# An antibody Fv against a FeoA family protein

The target was a FeoA family protein from Campylobacterales, one of a group of small bacterial proteins associated with ferrous iron uptake.

Target sequence: MTLDEIIPYKPAIIKEITASGILLQKLFDMGFIEGTSIKLIRHSPLKDPIEVELLSYHITLRVNEAKAVKVSYE

Starting Fv: VH: EVQLVQSGAEVKKPGESLKISCKGSGYTFSYYDIGWVRQMPGKGLEWMGMISPLNSKAYYSEKFKVQVTISADKSISTAYLQWSSLKASDTAMYYCARKEFTPDGVSYYWGQGTLVTVSS VL: DIVMTQTPLSLSVTPGQPASISCRSSQSLVSGYVKALLHWYLQKPGQSPQLLIYEISNRASGVPDRFSGSGSGTDFTLKISRVEAEDVGVYYCMQEFGMTRTFGQGTKVEIK

Predicted starting complex, target first:
């Protein structure tokens, strides 16, 4: 499943980043790395963007950016 | 039920090594980062850094990045703060802490503190 | 480095009177992705710090409604509408931005 689809507040594990180019580098620089724990915190009122918690800090992502982050529970 | 329990007080001499611990219970340890905070006698709180137990990656504030080592052993749900050579200026109270966001708001869990005294 | 400046550093209040503590960040933190967060903590004598207010204005669980937070940009305020004896201790603001956490110097609140 992708990051935008997870249950809010339930920790998930990053499995893969399917982005390329500039987006891949930005996600990597922010700590989107396989094996890292991540939470969806909230959707905006318009459902885009989303707020996530990664490495104890908060990141705002567009939904299309979040779809490049593959995750799983456990 | 979430608890962070720290190792006991330490009295040391300058130049000695030390490793203090913070054991987490009542939650899935590896999914939550553990931060370390220093409080020198009569002074305020200082953020030192944190560890992500799942990937064993530590992150340090600029002031502390060469002074201490932060680590974790997730098999025993424990984070560590370590000095290779203590100085008198390392005398302080050290807290571990973790943050949790839930639908009901934010919770912060603090250890009870570990007093480290370094004197000759 | 970001500096968080609290004023006043010490406050002596008659019970039942209001108190106000200011926190100023040395710069406004803006990123396209990373969200800056501001929190308030209380450390009572002989205790570990406890969270009072998170994300500027939200009270943590169990915190009485006499505590309120406000602010934006670089200027933030914690207010206690009626100070009680149990409110004595040192109040800290703390800003989170990415991996950076910075506490203010603390404000000691005492009862007159």
């Amino acid at each position: 499943m992708t990051l935008d689809e997870i249950i809010p507040y339930k920790p998930a594990i990053i499995k893969e980043i399917t982005a390329s180019g500039i987006l891949l580098q930005k996600l990597f620089d922010m700590g989107f790395i396989e094996g890292t724990s991540i939470k969806l915190i909230r959707h905006s009122p318009l459902k885009d963007p989303i707020e996530v918690e990664l490495l104890s800090y908060h990141i705002t992502l567009r939904v299309n950016e979040a779809k490049a982050v593959k995750v799983s529970y456990e | 039920e979430v608890q962070l329990v720290q190792s006991g007080a330490e009295v040391k001499k300058p130049g000695e090594s030390l490793k203090i611990s913070c054991k987490g219970s009542g939650y899935t340890f590896s999914y939550y980062d553990i931060g370390w905070v220093r409080q020198m006698p009569g002074k305020g709180l200082e953020w030192m850094g944190m560890i992500s137990p799942l990937n064993s990656k530590a992150y340090y504030s600029e002031k502390f990045k060469v002074q201490v080592t932060i680590s974790a052993d997730k098999s025993i749900s424990t984070a560590y703060l370590q000095w290779s050579s203590l100085k008198a200026s390392d005398t302080a109270m050290y807290y571990c802490a973790r943050k949790e966001f839930t639908p009901d708001g934010v919770s912060y869990y603090w250890g009870q503190g570990t007093l480290v005294t370094v004197s000759s | 480095d970001i500096v968080m400046t609290q004023t006043p550093l010490s406050l002596s209040v008659t019970p039942g009177q209001p108190a106000s503590i200011s926190c100023r960040s040395s710069q406004s933190l803006v990123s396209g992705y990373v969200k800056a967060l501001l929190h308030w903590y209380l450390q009572k004598p002989g205790q570990s710090p406890q969270l009072l207010i998170y994300e500027i204005s939200n009270r943590a669980s169990g915190v009485p409604d006499r505590f309120s937070g406000s602010g934006s940009g670089t200027d933030f305020t914690l207010k206690i509408s009626r100070v009680e004896a149990e409110d004595v201790g040192v109040y800290y603001c703390m800003q989170e931005f990415g991996m950076t956490r910075t506490f203010g110097q603390g404000t000691k609140v005492e009862i007159k």

The site centred on strand residues Y57 to L61 and the adjoining loop at L55 and S56, flanked by helical K26 and M30, charged K39, R42, E51 and E53, and the stretch from I33 to S37. Binder residues are marked HC (heavy chain) or LC (light chain), unmarked residues are the target's, and numbering is sequential along each chain. Nothing was assayed; all structures and effects on binding were computed predictions.

## Around L55 and Y57

The first trial changed HC Y to F at position 59, where the tyrosine lay against L55. The variant was predicted to bind about as well as the starting design, which remained the incumbent. Phenylalanine kept the contact, suggesting that the hydroxyl added little.

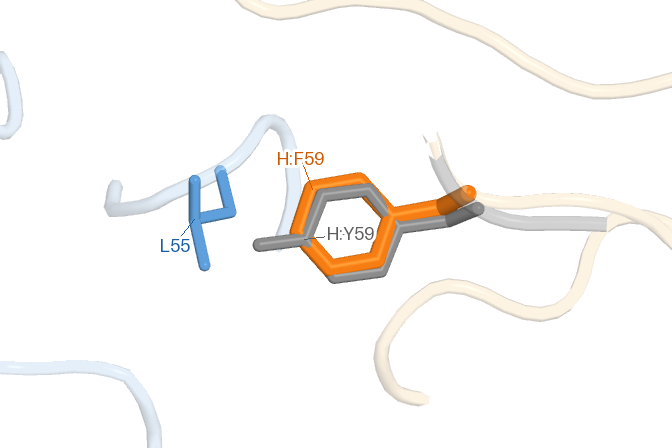
HC Y to F at position 59 beside L55, with the old side chain gray, the new one orange and the target blue. Dashes in these pictures mark polar contacts in a single prediction; the text counts only contacts that most of the models share.

Next came LC V to I at position 34, a residue resting on Y57. All told, the variant was modelled to bind much the same and was not kept. Isoleucine also met Y57, its extra carbon apparently tolerated without benefit.

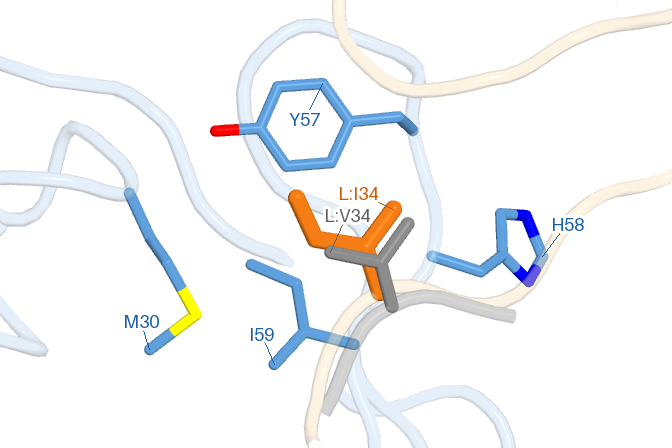
LC V to I at position 34, with M30, Y57, H58 and I59.

HC S to D at position 52 replaced a serine that grazed L55. The mutation left the predicted hold looser than the incumbent's. No reliable pose emerged, although a carboxylate beside a leucine might have lost hydration without finding a partner.

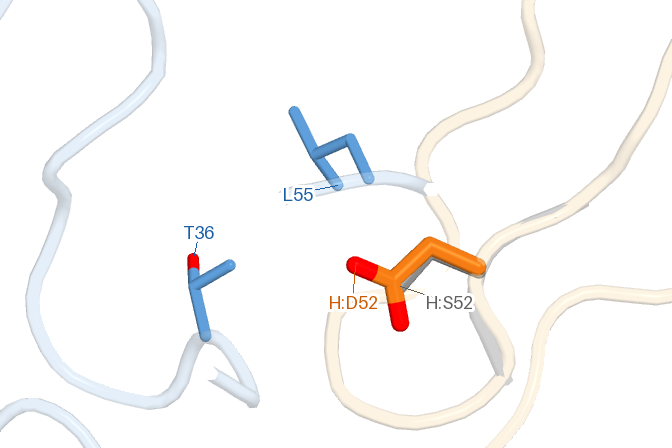
HC S to D at position 52, laid onto the incumbent's pose near T36 and L55.

## The G35 and H58 flanks

One trial paired HC L to G at position 54 with LC K to V at position 35. The leucine had covered I13, G35 and S37; the lysine had contacted H58 and formed a salt bridge with E51, close to positively charged R42. The variant was predicted to bind far more avidly and became the incumbent.

Valine retained a backbone hydrogen bond to H58 and fitted against E51, H58 and I59. Glycine only brushed G35, but neighbouring HC N55 gained contacts with I33 and G35, including a backbone hydrogen bond to the latter. Relief of charge repulsion and a freer heavy-chain loop may both have helped, despite a lost salt bridge between LC E55 and R42.

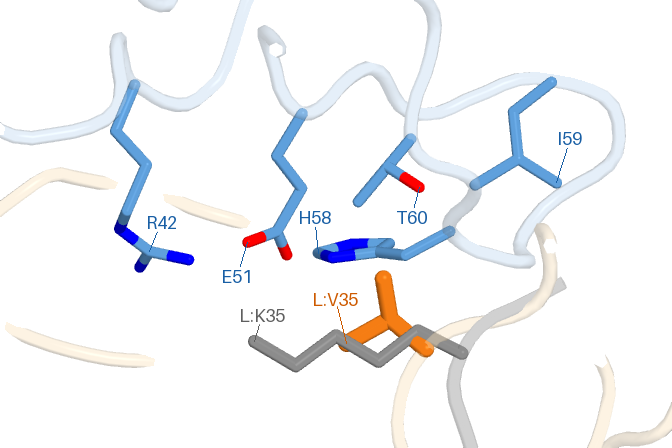
LC K to V at position 35, with R42, E51, H58, I59 and T60.

The following trial combined HC K to L at position 99 with LC V to Q at position 35. The lysine had donated a hydrogen bond to the S56 backbone, and the valine had lain against E51, H58 and I59. Overall, computed binding was far weaker. The complex could not be placed with confidence; leucine's inability to replace that bond and glutamine's polarity were both plausible causes.

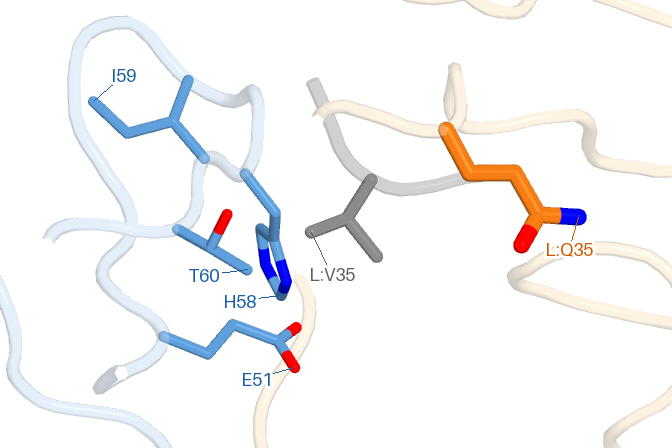
LC V to Q at position 35, laid onto the incumbent's pose near E51, H58 and I59.

LC Y to S at position 33 was tried with LC M to D at position 99. The tyrosine had touched K26 and M30 and hydrogen-bonded to K26 and T60, while the methionine spanned M30 and L55. Together the mutations left the expected hold far looser. No dependable pose resulted, but both replaced large side chains with small polar ones, probably stripping cover from M30.

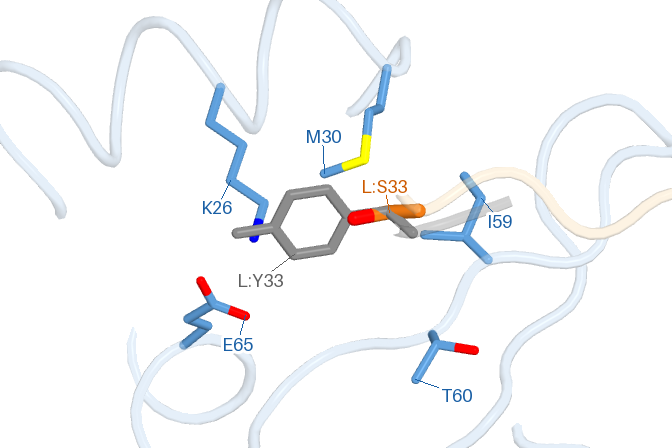
LC Y to S at position 33, with K26, M30, T60 and E65.

Another pair was HC G to A at position 54, which skimmed G35, and LC V to K at position 35, which met E51, H58 and I59. This variant was expected to bind far less avidly than the incumbent. Lysine again bridged to E51 while approaching R42, and HC N55 lost its I33 contact and its backbone bond to G35. This fitted the earlier interpretation without separating the two positions.

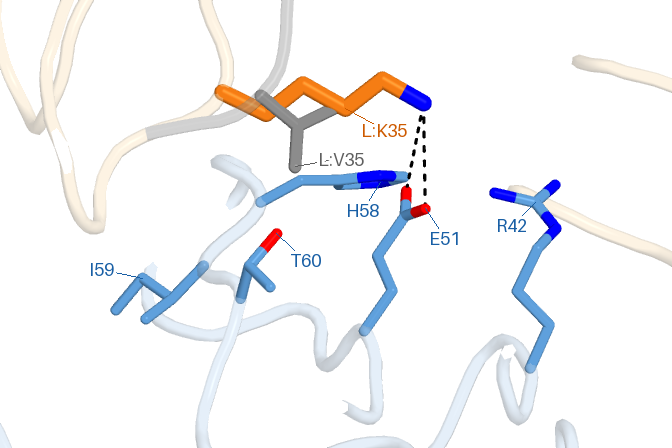
LC V to K at position 35, with R42, E51, H58 and I59.

HC N to Y at position 55 altered an asparagine that touched I33 and hydrogen-bonded with G35 and T36. On balance, the variant bound far more weakly in the prediction. Tyrosine kept only the I33 contact, and HC K57 lost its own contact there. The ring seemed a poor substitute for a compact hydrogen-bonding residue.

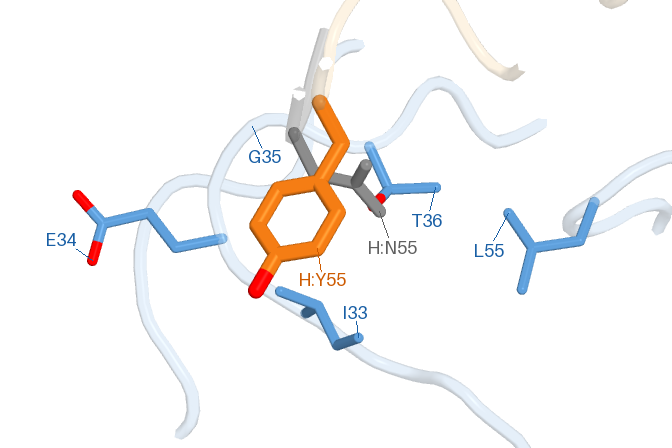
HC N to Y at position 55, with I33, E34, G35 and T36.

## The S56 loop and K39

HC D to F at position 33 replaced an aspartate that leaned on L55 and hydrogen-bonded to both the side chain and backbone of S56. The modelled hold became far looser. The pose was uncertain, but a bulky ring may have crowded the loop.

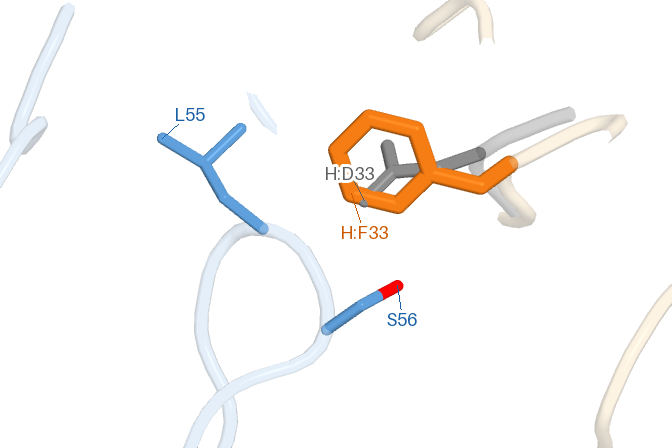
HC D to F at position 33, beside L55 and S56.

HC E to D at position 100 came with LC V to L at position 34. The glutamate had scarcely reached K39, and the valine had rested on Y57. The variant was predicted to bind far less avidly than the incumbent. Aspartate nevertheless formed a salt bridge with K39 and leucine still met Y57, while HC K57 lost its packing against I33 and LC R101 against S56. These small shifts did not readily explain so large a decline.

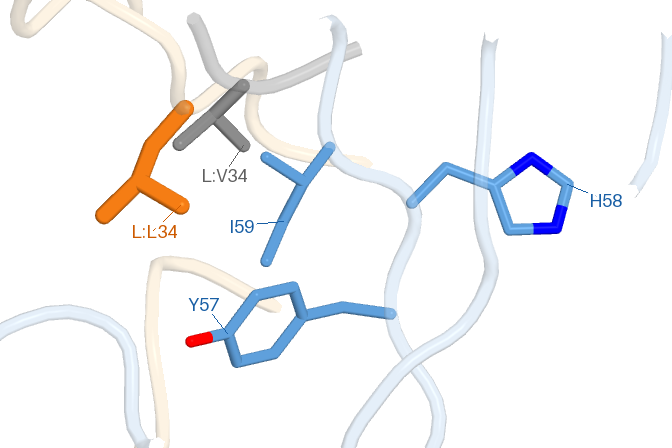
LC V to L at position 34, with Y57, H58 and I59.

The next trial joined HC D to Y at position 33 with HC S to M at position 52. Both original residues bordered L55, and the aspartate also bonded to S56. All told, modelled binding was far weaker. No trustworthy pose was obtained; two enlarged side chains may have exceeded the room beside L55.

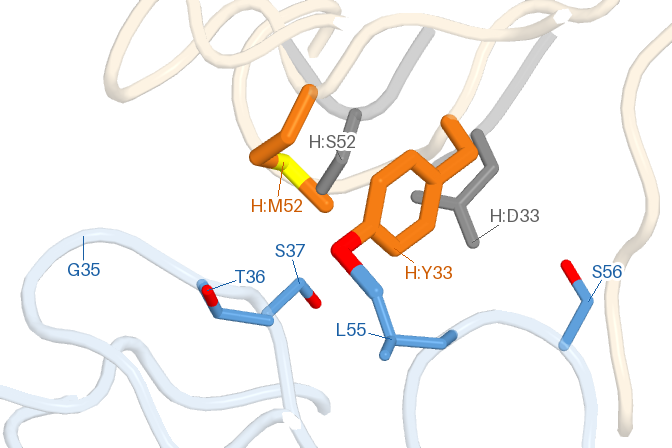
HC D to Y at position 33 and HC S to M at position 52, with G35, T36, S37, L55 and S56.

HC D to P at position 33 again replaced the aspartate contacting L55 and S56. It left the predicted hold tighter, and the variant became the incumbent. Proline stayed against L55 without bonding to S56. HC N55 traded its I33 contact and G35 backbone bond for a bond to the E34 backbone, and LC V35 slipped off I59. The aspartate's bonds thus appeared dispensable: a small, rigid, uncharged residue may have suited a space too narrow for aromatics.

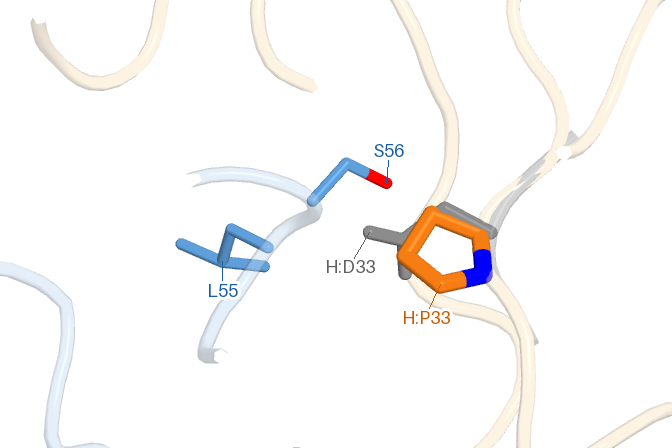
HC D to P at position 33, beside L55 and S56.

## The Y9 and K26 edges

HC Y to N at position 31 was combined with HC P to V at position 103. The tyrosine had covered P11 and I13, its backbone bonding to S37, and the proline had sat against Y9. The variant was expected to bind far less avidly than the incumbent. Its placement was unresolved. Lost aromatic packing or a more flexible loop could have been responsible.

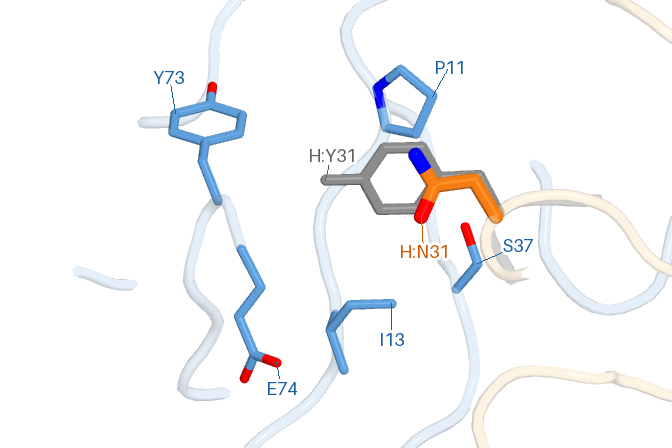
HC Y to N at position 31, laid onto the incumbent's pose near P11, I13 and S37.

HC F to T at position 101 accompanied LC G to E at position 32. The phenylalanine had contacted I41 and H58, with a backbone bond to K39; the glycine had just reached T60. Taken together, the mutations strengthened computed binding, and both were carried forward.

Threonine kept the K39 bond, touched Y9 and hydrogen-bonded to E53, while glutamate formed a salt bridge with K26. HC E100 also gained a bridge to K39, although LC R101 lost its contacts with S56. Better pairing with charged target residues was a likely reason, but neither mutation was tested alone.

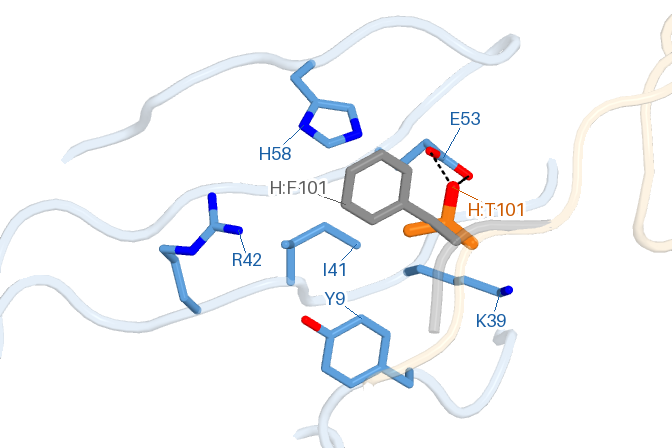
HC F to T at position 101, with Y9, K39, I41, E53 and H58.

HC P to W at position 103 replaced the proline lying against Y9. The predicted hold stayed about as it was, and the incumbent was retained. Tryptophan also met Y9, suggesting that this edge had room for bulk but did not reward it.

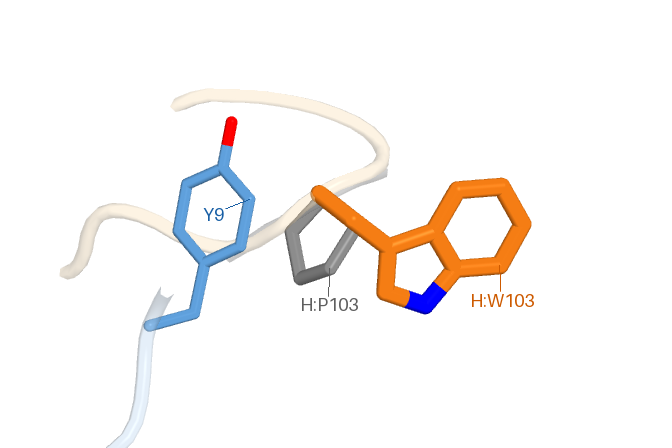
HC P to W at position 103, beside Y9.

## The interface as a whole

The best design carried HC P33, G54 and T101 with LC E32 and V35. It was predicted to bind far more strongly than the start, through a confidently modelled interface.

Final Fv: VH: EVQLVQSGAEVKKPGESLKISCKGSGYTFSYYPIGWVRQMPGKGLEWMGMISPGNSKAYYSEKFKVQVTISADKSISTAYLQWSSLKASDTAMYYCARKETTPDGVSYYWGQGTLVTVSS VL: DIVMTQTPLSLSVTPGQPASISCRSSQSLVSEYVVALLHWYLQKPGQSPQLLIYEISNRASGVPDRFSGSGSGTDFTLKISRVEAEDVGVYYCMQEFGMTRTFGQGTKVEIK

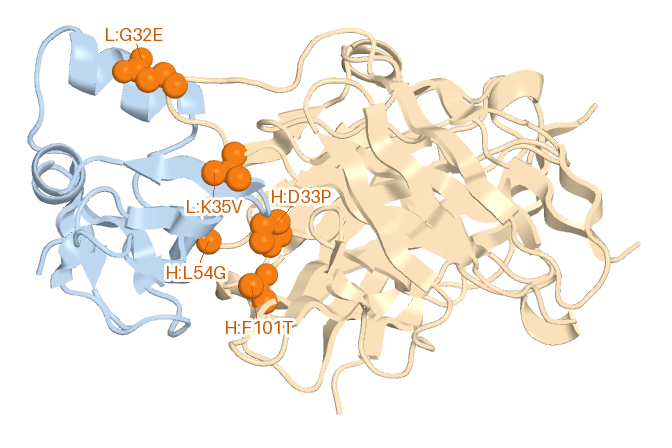
The final complex, with the target pale blue, the binder pale orange and side chains differing from the start as orange spheres.

The predictions favored nonpolar cover over M30, L55, Y57 and I59, supplied by a compact HC P33, an aromatic at HC 59, HC M50, and LC Y33, V34, V35 and M99. Backbone hydrogen bonds from LC Y33 and V35 aligned the binder with T60 and H58, while HC Y31 covered P11 and I13. Around this core, the preferred designs offered matched polar partners: LC E32 for K26, HC E100 for K39, HC K99 and T101 for E53, and HC N55, next to a glycine, for E34 and T36.

The predictions disfavored aromatics at HC 33 and HC 55 and aspartate at HC 52. On the less direct evidence of paired mutations, they also argued against lysine near R42 and against small polar replacements for the residues covering M30.